Editing a nanobody against an alphaproteobacterial DUF1330 protein

The target was a DUF1330 domain-containing protein from Alphaproteobacteria.

Target sequence: MSKHRGHEHGLAILGEMLDFIFGISKLKELEVDMPAYLIADIEVTNPEGFKKYQEAVPATVEKHGGRYMVRGGDVEPMEGNWKPKRMVVLEFPNMTTLKKWYKSDDYQNIIADRTDNSIGNMVFVDGY

Starting nanobody (numbered sequentially, not by an antibody scheme): QVQLQESGGGLVMTGGSLRLSCAVSGRTDNIQTMAWFRQAPGKEREFVSGMWVYSGKTYSADSVKDRFTISRDKTKNTVYLQMNSLKPEDTAVYYCAAGGNPYSLLIRREDFYDYWGQGTQVTVSS

Structure prediction before any mutation:
């Protein structure tokens, strides 16, 4: 608090209000601080069509508070028969935000560039 | 758990129209695709029309694409099949189906739908 215009009562009241507001913000942060993940394995069936999706989707993720953890990095199969072609992992602040992004007009307006040009598997997973 | 219940079937004359309804209840968060299938006596169940839930885009089998329209009323949580210019060949039990696969290559495949209604009979007479 760098303001110096108040008298004694005014400064004390302002401080109490700021503490209260800060506490409310901290409580809201704790309530939604459980991360959630989209994990997908994708087989691209038409690369040219899929490229449109690839170029458009990051902005929708960032707008909704998500970020890429994995975006088509090299895959090394280690155990079992799972041999994914392209892996994507997104992190969102919480499951509600992840689902809201997925259902949003922002994402749904471009989803066909993925679903027409690929097949695959996708899960939403709660973080710990 | 998703439950699907069809209604609106019945007897109709050739050239007539019917609208089937599918009431959807339960946990629908994972439903990406809704579809109608049909099965005539002695035949395999076949795809009729499907819809991607979030985009609202639709796809219909060639045999019905000019006559049948799938639609959804989000407020009633109900999917419809409007059937016009009905033919005797359209006689079948019609099933509503729901699943989690939004891929265009998979929309016709019945084995990618997780939930099914009990069916409603449509009979088209001469």
């Amino acid at each position: 608090m760098s303001k110096h215009r108040g008298h004694e009562h005014g400064l004390a009241i302002l401080g109490e209000m700021l503490d209260f507001i800060f506490g409310i913000s901290k409580l809201k942060e704790l309530e939604v601080d459980m991360p959630a993940y989209l994990i997908a394995d994708i087989e691209v069936t038409n690369p040219e069509g899929f490229k449109k999706y690839q170029e458009a989707v990051p902005a929708t993720v960032e707008k909704h508070g998500g970020r890429y953890m994995v975006r088509g990095g090299d895959v090394e199969p280690m155990e079992g028969n799972w041999k994914p072609k392209r892996m994507v992992v997104l992190e969102f602040p919480n499951m509600t935000t992840l689902k809201k992004w997925y259902k949003s007009d922002d994402y749904q307006n471009i989803i066909a560039d993925r679903t027409d040009n690929s097949i695959g598997n996708m899960v939403f997973v709660d973080g710990y | 758990q998703v439950q699907l219940q069809e209604s609106g079937g019945g007897l109709v004359m050739t050239g007539g129209s019917l609208r089937l309804s599918c009431a959807v209840s339960g946990r629908t968060d994972n439903i990406q695709t809704m579809a109608w299938f049909r099965q005539a006596p002695g035949k395999e169940r076949e795809f009729v029309s499907g819809m991607w839930v979030y985009s609202g885009k639709t796809y219909s089998a060639d045999s019905v694409k000019d006559r049948f329209t799938i639609s959804r009323d989000k407020t009633k949580n109900t999917v419809y099949l409007q059937m016009n210019s009905l033919k005797p060949e359209d006689t079948a039990v019609y099933y509503c189906a729901a699943g989690g696969n939004p891929y265009s290559l998979l929309i016709r495949r019945e084995d990618f739908y997780d939930y099914w209604g009990q069916g409603t009979q449509v009979t088209v007479s001469s």

All structures and binding effects described here were computed, and none were measured.

1. The first step combined Tyr54Gln in CDR2 with Leu105Phe in CDR3, and the variant was predicted to bind less tightly than its parent, the starting nanobody. Binder Tyr54 had rested against target Tyr102, Lys103 and Gln108, and binder Leu105 against target Ile119. The variant could not be placed reliably on the target. Glutamine gave up an aromatic face and phenylalanine added bulk, so either edit could have disturbed the fit. Neither was kept.

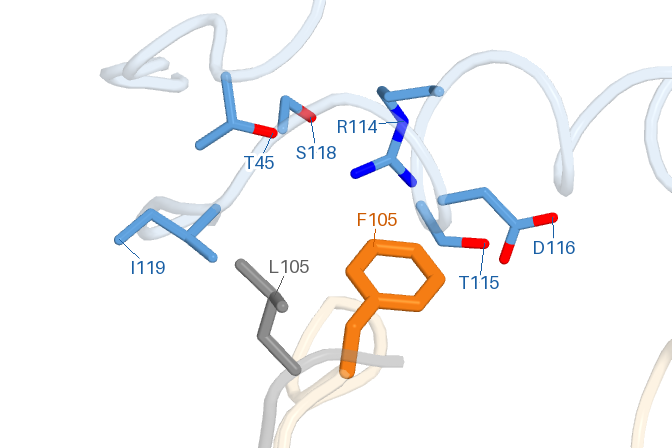
Leu105Phe overlaid on the parent's pose near target Thr115, Asp116 and Ile119, with the old side chain gray, the new one orange and target residues blue. The close-ups each come from a single predicted structure, whose polar contacts are dashed; some don't hold up in repeat predictions, and the text doesn't count them.

2. Introduced together, Asp29Glu and Pro102Asn were a predicted setback for binding. Asp29, in CDR1, had formed salt bridges with target Lys99 and Lys103, while Pro102, in CDR3, had leaned on target Thr115. No dependable pose emerged. Glutamate preserved the charge, making the loss of proline's rigid ring the more tempting explanation, but the step did not separate the two. The parent stayed.

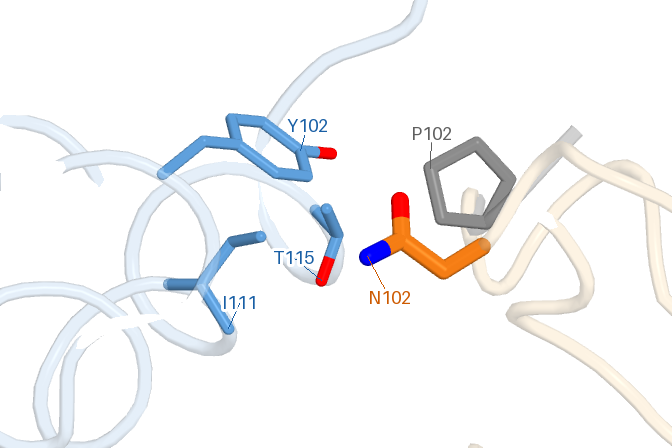
Pro102Asn with target Tyr102, Ile111 and Thr115.

3. Pro102Ala on its own came out unfavorable for predicted binding and was dropped. Where proline had met target Thr115, the position of alanine was uncertain, as was the whole binding pose. Proline both restricts the backbone and offers a small nonpolar surface, so this single edit suggested that CDR3 benefited from its stiffness, its packing or both.

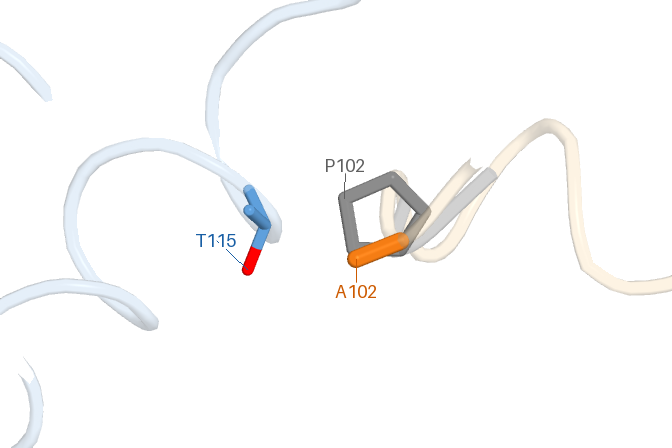
Pro102Ala beside target Thr115.

4. The Gln32Trp and Pro102Thr variant was expected to bind more weakly than the parent. Gln32, in CDR1, had both hydrogen-bonded to and lain against target Tyr102, and binder Pro102 had contacted target Thr115. The new contacts could not be established. Tryptophan may have been too large to reproduce the amide's geometry, and threonine lacked the ring that step 3 had pointed to. Both edits were discarded.

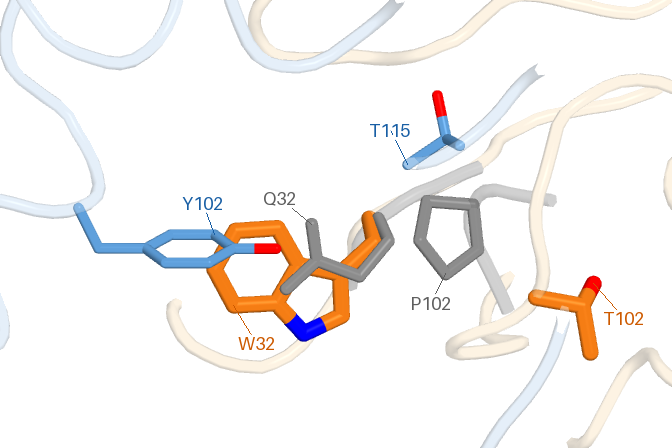
Gln32Trp and Pro102Thr overlaid on the parent's pose, with target Tyr102 and Thr115.

5. In this binder, Asp29Pro with Tyr54Leu was computed to set binding back, and it gave no trustworthy pose. The first edit removed the negative charge that had paired with target Lys99 and Lys103. The second put a smaller, branched side chain where a ring had met target Tyr102, Lys103 and Gln108. Either loss was a plausible cause, and the parent was retained.

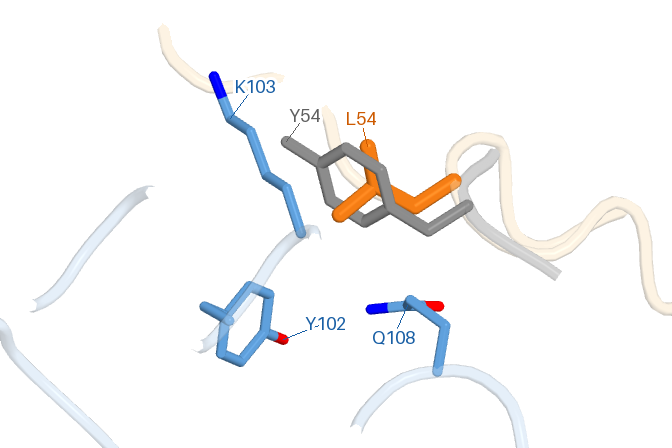
Tyr54Leu with target Tyr102, Lys103 and Gln108.

6. For Asn101Ser, in CDR3, the binding prediction was favorable. Neither asparagine nor serine held a persistent contact with the target, so contacts at this position did not explain the gain. One possibility was that a smaller residue just before binder Pro102 let the loop settle differently. This variant became the parent.

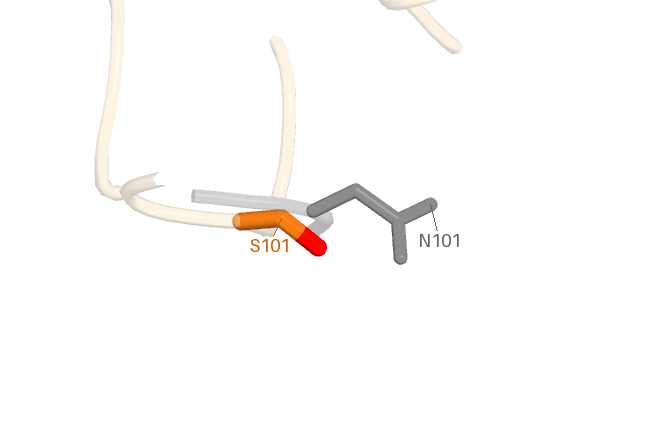
Asn101Ser, with no target residue near enough to be drawn.

7. The Ser55Ala variant, built on that new parent, was predicted to hold the target less tightly. Ser55, in CDR2, had only grazed target Gln108, yet the alanine version had no well-defined pose. Since the edit removed just a hydroxyl, that group may have supported the loop's shape or suited the polar surroundings, although so faint a contact could not settle the matter. Serine stayed.

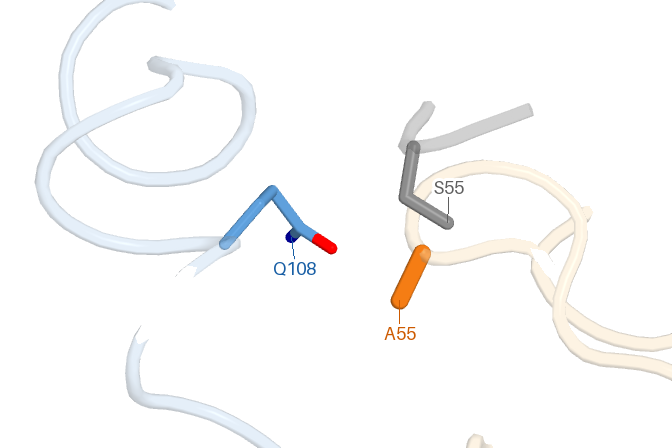
Ser55Ala beside target Gln108.

8. Made together, Gln32Phe and Tyr103Phe were a large setback for modelled binding. In the parent, binder Gln32 hydrogen-bonded to target Tyr102, and binder Tyr103, in CDR3, lay against target Thr115 and Ile119. The variant found no convincing placement. Both edits stripped out side-chain hydrogen-bonding groups, which probably suited this rather polar site poorly, but their shares of the loss were unknown. Neither was carried forward.

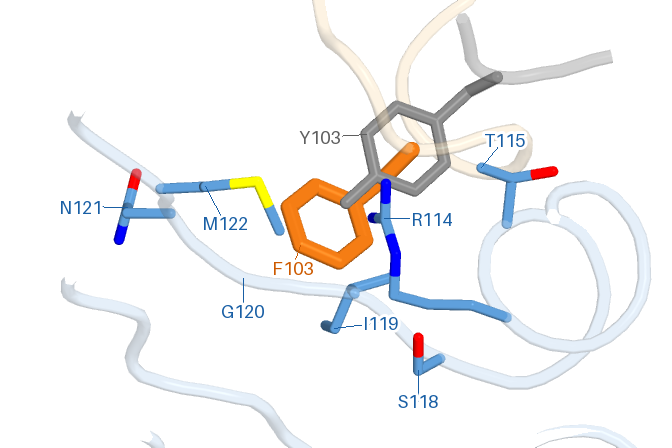
Binder Tyr103Phe near target Arg114, Thr115, Ser118 and Ile119.

9. Tyr54Arg with Pro102Glu was strongly unfavorable in the binding prediction, leaving the pose unresolved and the parent unchanged. Arginine brought a positive charge to a position that had touched target Lys103, along with Tyr102 and Gln108. Glutamate put a carboxylate where proline, in this parent, sat against target Ile111 and Thr115. Charge repulsion and the cost of burying a charge were both reasonable suspects.

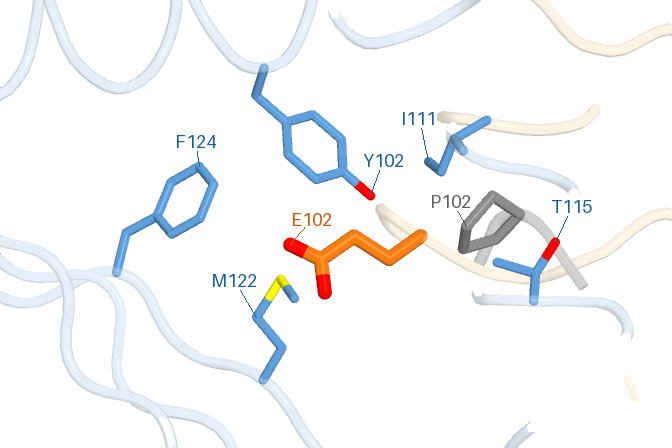
Pro102Glu overlaid on the parent's pose, near target Tyr102, Ile111 and Thr115.

10. The Ser104Asn variant was expected to bind less well than the parent. Ser104, in CDR3, had made a hydrogen bond to target Asp116, and no reliable pose showed what asparagine did instead. Asparagine can also donate hydrogen bonds, so the result suggested that serine's short reach or small size mattered beyond polarity alone. The edit was dropped.

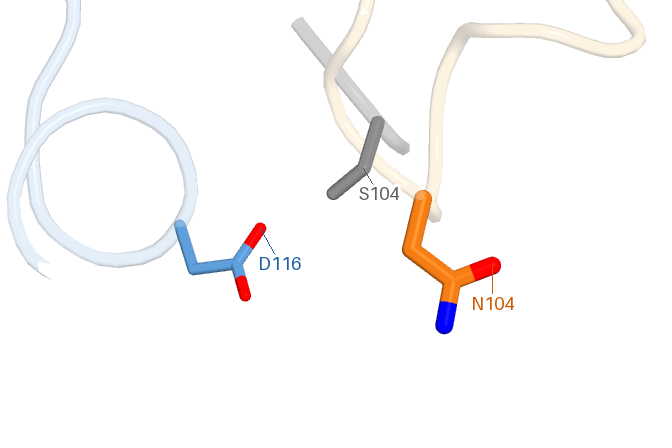
Ser104Asn overlaid on the parent's pose, beside target Asp116.

11. Introduced into CDR2, Trp52Tyr and Tyr54Leu were a roughly neutral change for predicted binding. Binder Trp52 had lacked a stable contact, and its replacement just brushed target Thr115. Leu54 still met target Gln108 but gave up target Tyr102 and Lys103, and binder Pro102 lost its packing against target Ile111 and Thr115. In exchange, target Asp116 gained a salt bridge from binder Lys57 and a hydrogen bond from binder Tyr59, while binder Leu105 reached target Thr45. Gains and losses apparently cancelled, and the parent stayed.

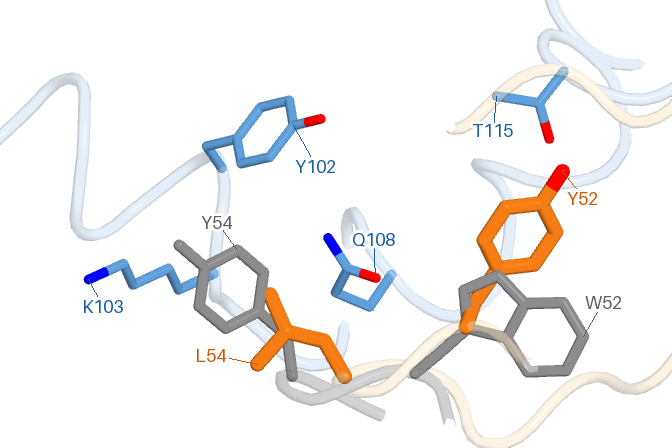
Trp52Tyr and Tyr54Leu with target Tyr102, Lys103, Gln108 and Thr115.

12. For the CDR3 pair Tyr103Arg and Leu105Tyr, the computed effect on binding was favorable. Binder Tyr103 had contacted target Thr115 and Ile119; arginine kept the Thr115 packing and hydrogen-bonded to the backbone of target Thr115 and Ser118. Binder Leu105 had no consistent partner in the parent, whereas tyrosine lay against target Asp116. The pose shifted, with binder Pro102 trading its packing on target Thr115 for a backbone hydrogen bond, and the backbone of binder Ser104 bonding to target Asp116. A target helix gave way to a strand here, and helix ends often expose carbonyls that suit arginine's donors. That may have helped, though neither edit was tested alone. Both passed into the new parent.

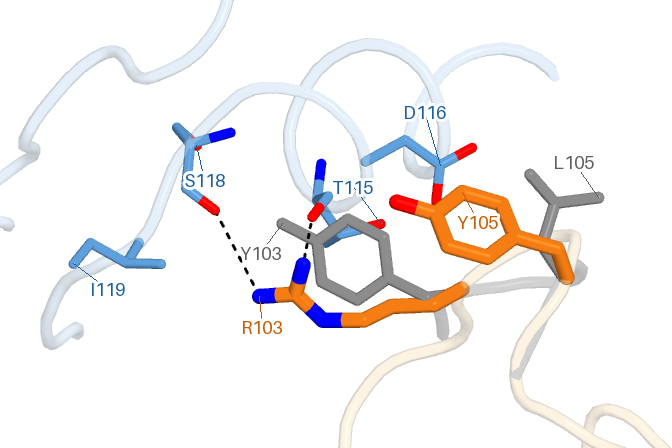
Tyr103Arg and Leu105Tyr, with the parent overlaid on the variant's pose, near target Thr115, Asp116, Ser118 and Ile119.

13. The Ser55Ala and Pro102Ile variant was predicted to bind far less tightly than this parent. Binder Ser55 had lightly touched target Gln108, while binder Pro102 had sat against target Ile111 and bonded through its backbone to target Thr115. No credible pose remained. Isoleucine was still nonpolar but probably could not hold the backbone as proline had. Ser55Ala had already been unfavorable alone on an earlier parent, so both edits may have contributed. Neither was kept.

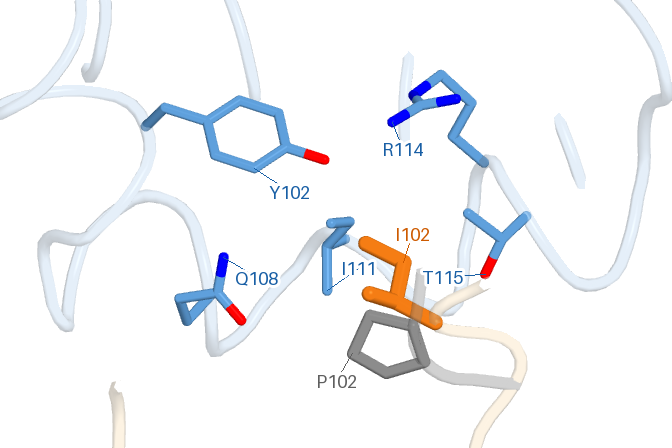
Pro102Ile overlaid on the parent's pose, near target Gln108, Ile111 and Thr115.

14. Added to the parent, Tyr54Phe and Tyr105Arg were a predicted improvement for binding. Phe54 retained the contacts with target Tyr102, Lys103 and Gln108, suggesting that this helical patch did not need the hydroxyl. Arg105 still lay against target Asp116 and added a hydrogen bond to its backbone, and binder Ser55 now rested more fully on target Gln108. A positive side chain next to an aspartate made chemical sense, but the gain belonged to the pair. This variant became the parent.

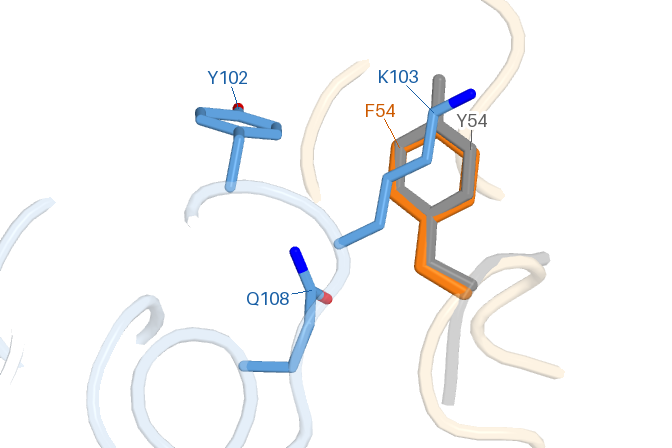
Tyr54Phe with target Tyr102, Lys103 and Gln108.

15. Ser55Ala with Pro102Ile, repeated on the updated parent, was strongly unfavorable for predicted binding. Binder Ser55 had been seated against target Gln108, and binder Pro102 had kept its contact with target Ile111 and its backbone bond to target Thr115. The variant again could not be positioned with confidence. The edits from step 14 had evidently not made this pair tolerable, and the parent stood.

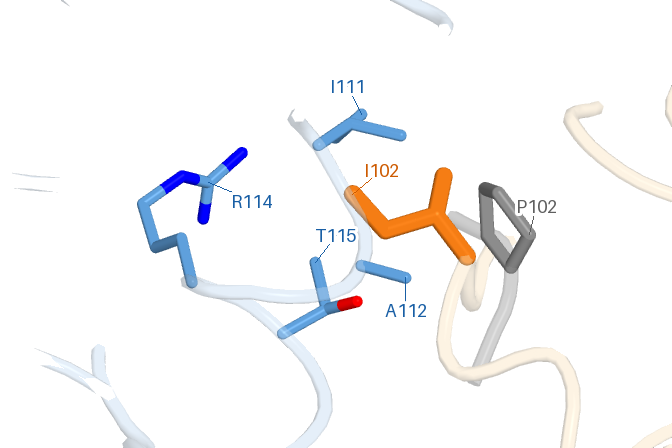
Pro102Ile overlaid on the parent's pose, with target Ile111, Ala112, Arg114 and Thr115.

The best design overall came from step 14 and differed from the start by Tyr54Phe, Asn101Ser, Tyr103Arg and Leu105Arg. It was predicted to bind far better than the starting nanobody, with moderate confidence in the modelled interface.

Final sequence: QVQLQESGGGLVMTGGSLRLSCAVSGRTDNIQTMAWFRQAPGKEREFVSGMWVFSGKTYSADSVKDRFTISRDKTKNTVYLQMNSLKPEDTAVYYCAAGGSPRSRLIRREDFYDYWGQGTQVTVSS

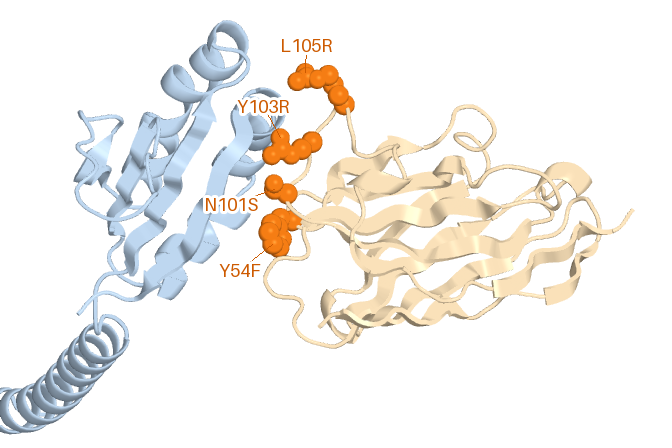
The final complex, with the target pale blue, the binder pale orange and the side chains that differ from the start as orange spheres.

On the target's helical patch of Tyr102, Lys103 and Gln108, the predictions favored an aromatic ring at binder position 54; leucine broke even only alongside Trp52Tyr and a rearranged set of contacts. Around that ring, binder Gln32 offered a hydrogen-bonding amide to target Tyr102, the small polar Ser55 met target Gln108, and Trp52 rested on target Ala112. The starting salt bridges from binder Asp29 were not among the final contacts.

Along target Ile111 to Ser118, the predictions favored a CDR3 with proline at 102, serine at 104 and long hydrogen-bond donors at 103 and 105, where arginines, each introduced with another edit, reached the target backbone. Serine was also preferred to asparagine at binder 101 despite making no steady contact. The clearest things to avoid were replacing binder Pro102, removing the Ser55 hydroxyl and enlarging Ser104 to asparagine. Aromatics at binder 32, and glutamine or arginine at binder 54, also looked unpromising, though that evidence came only from paired edits.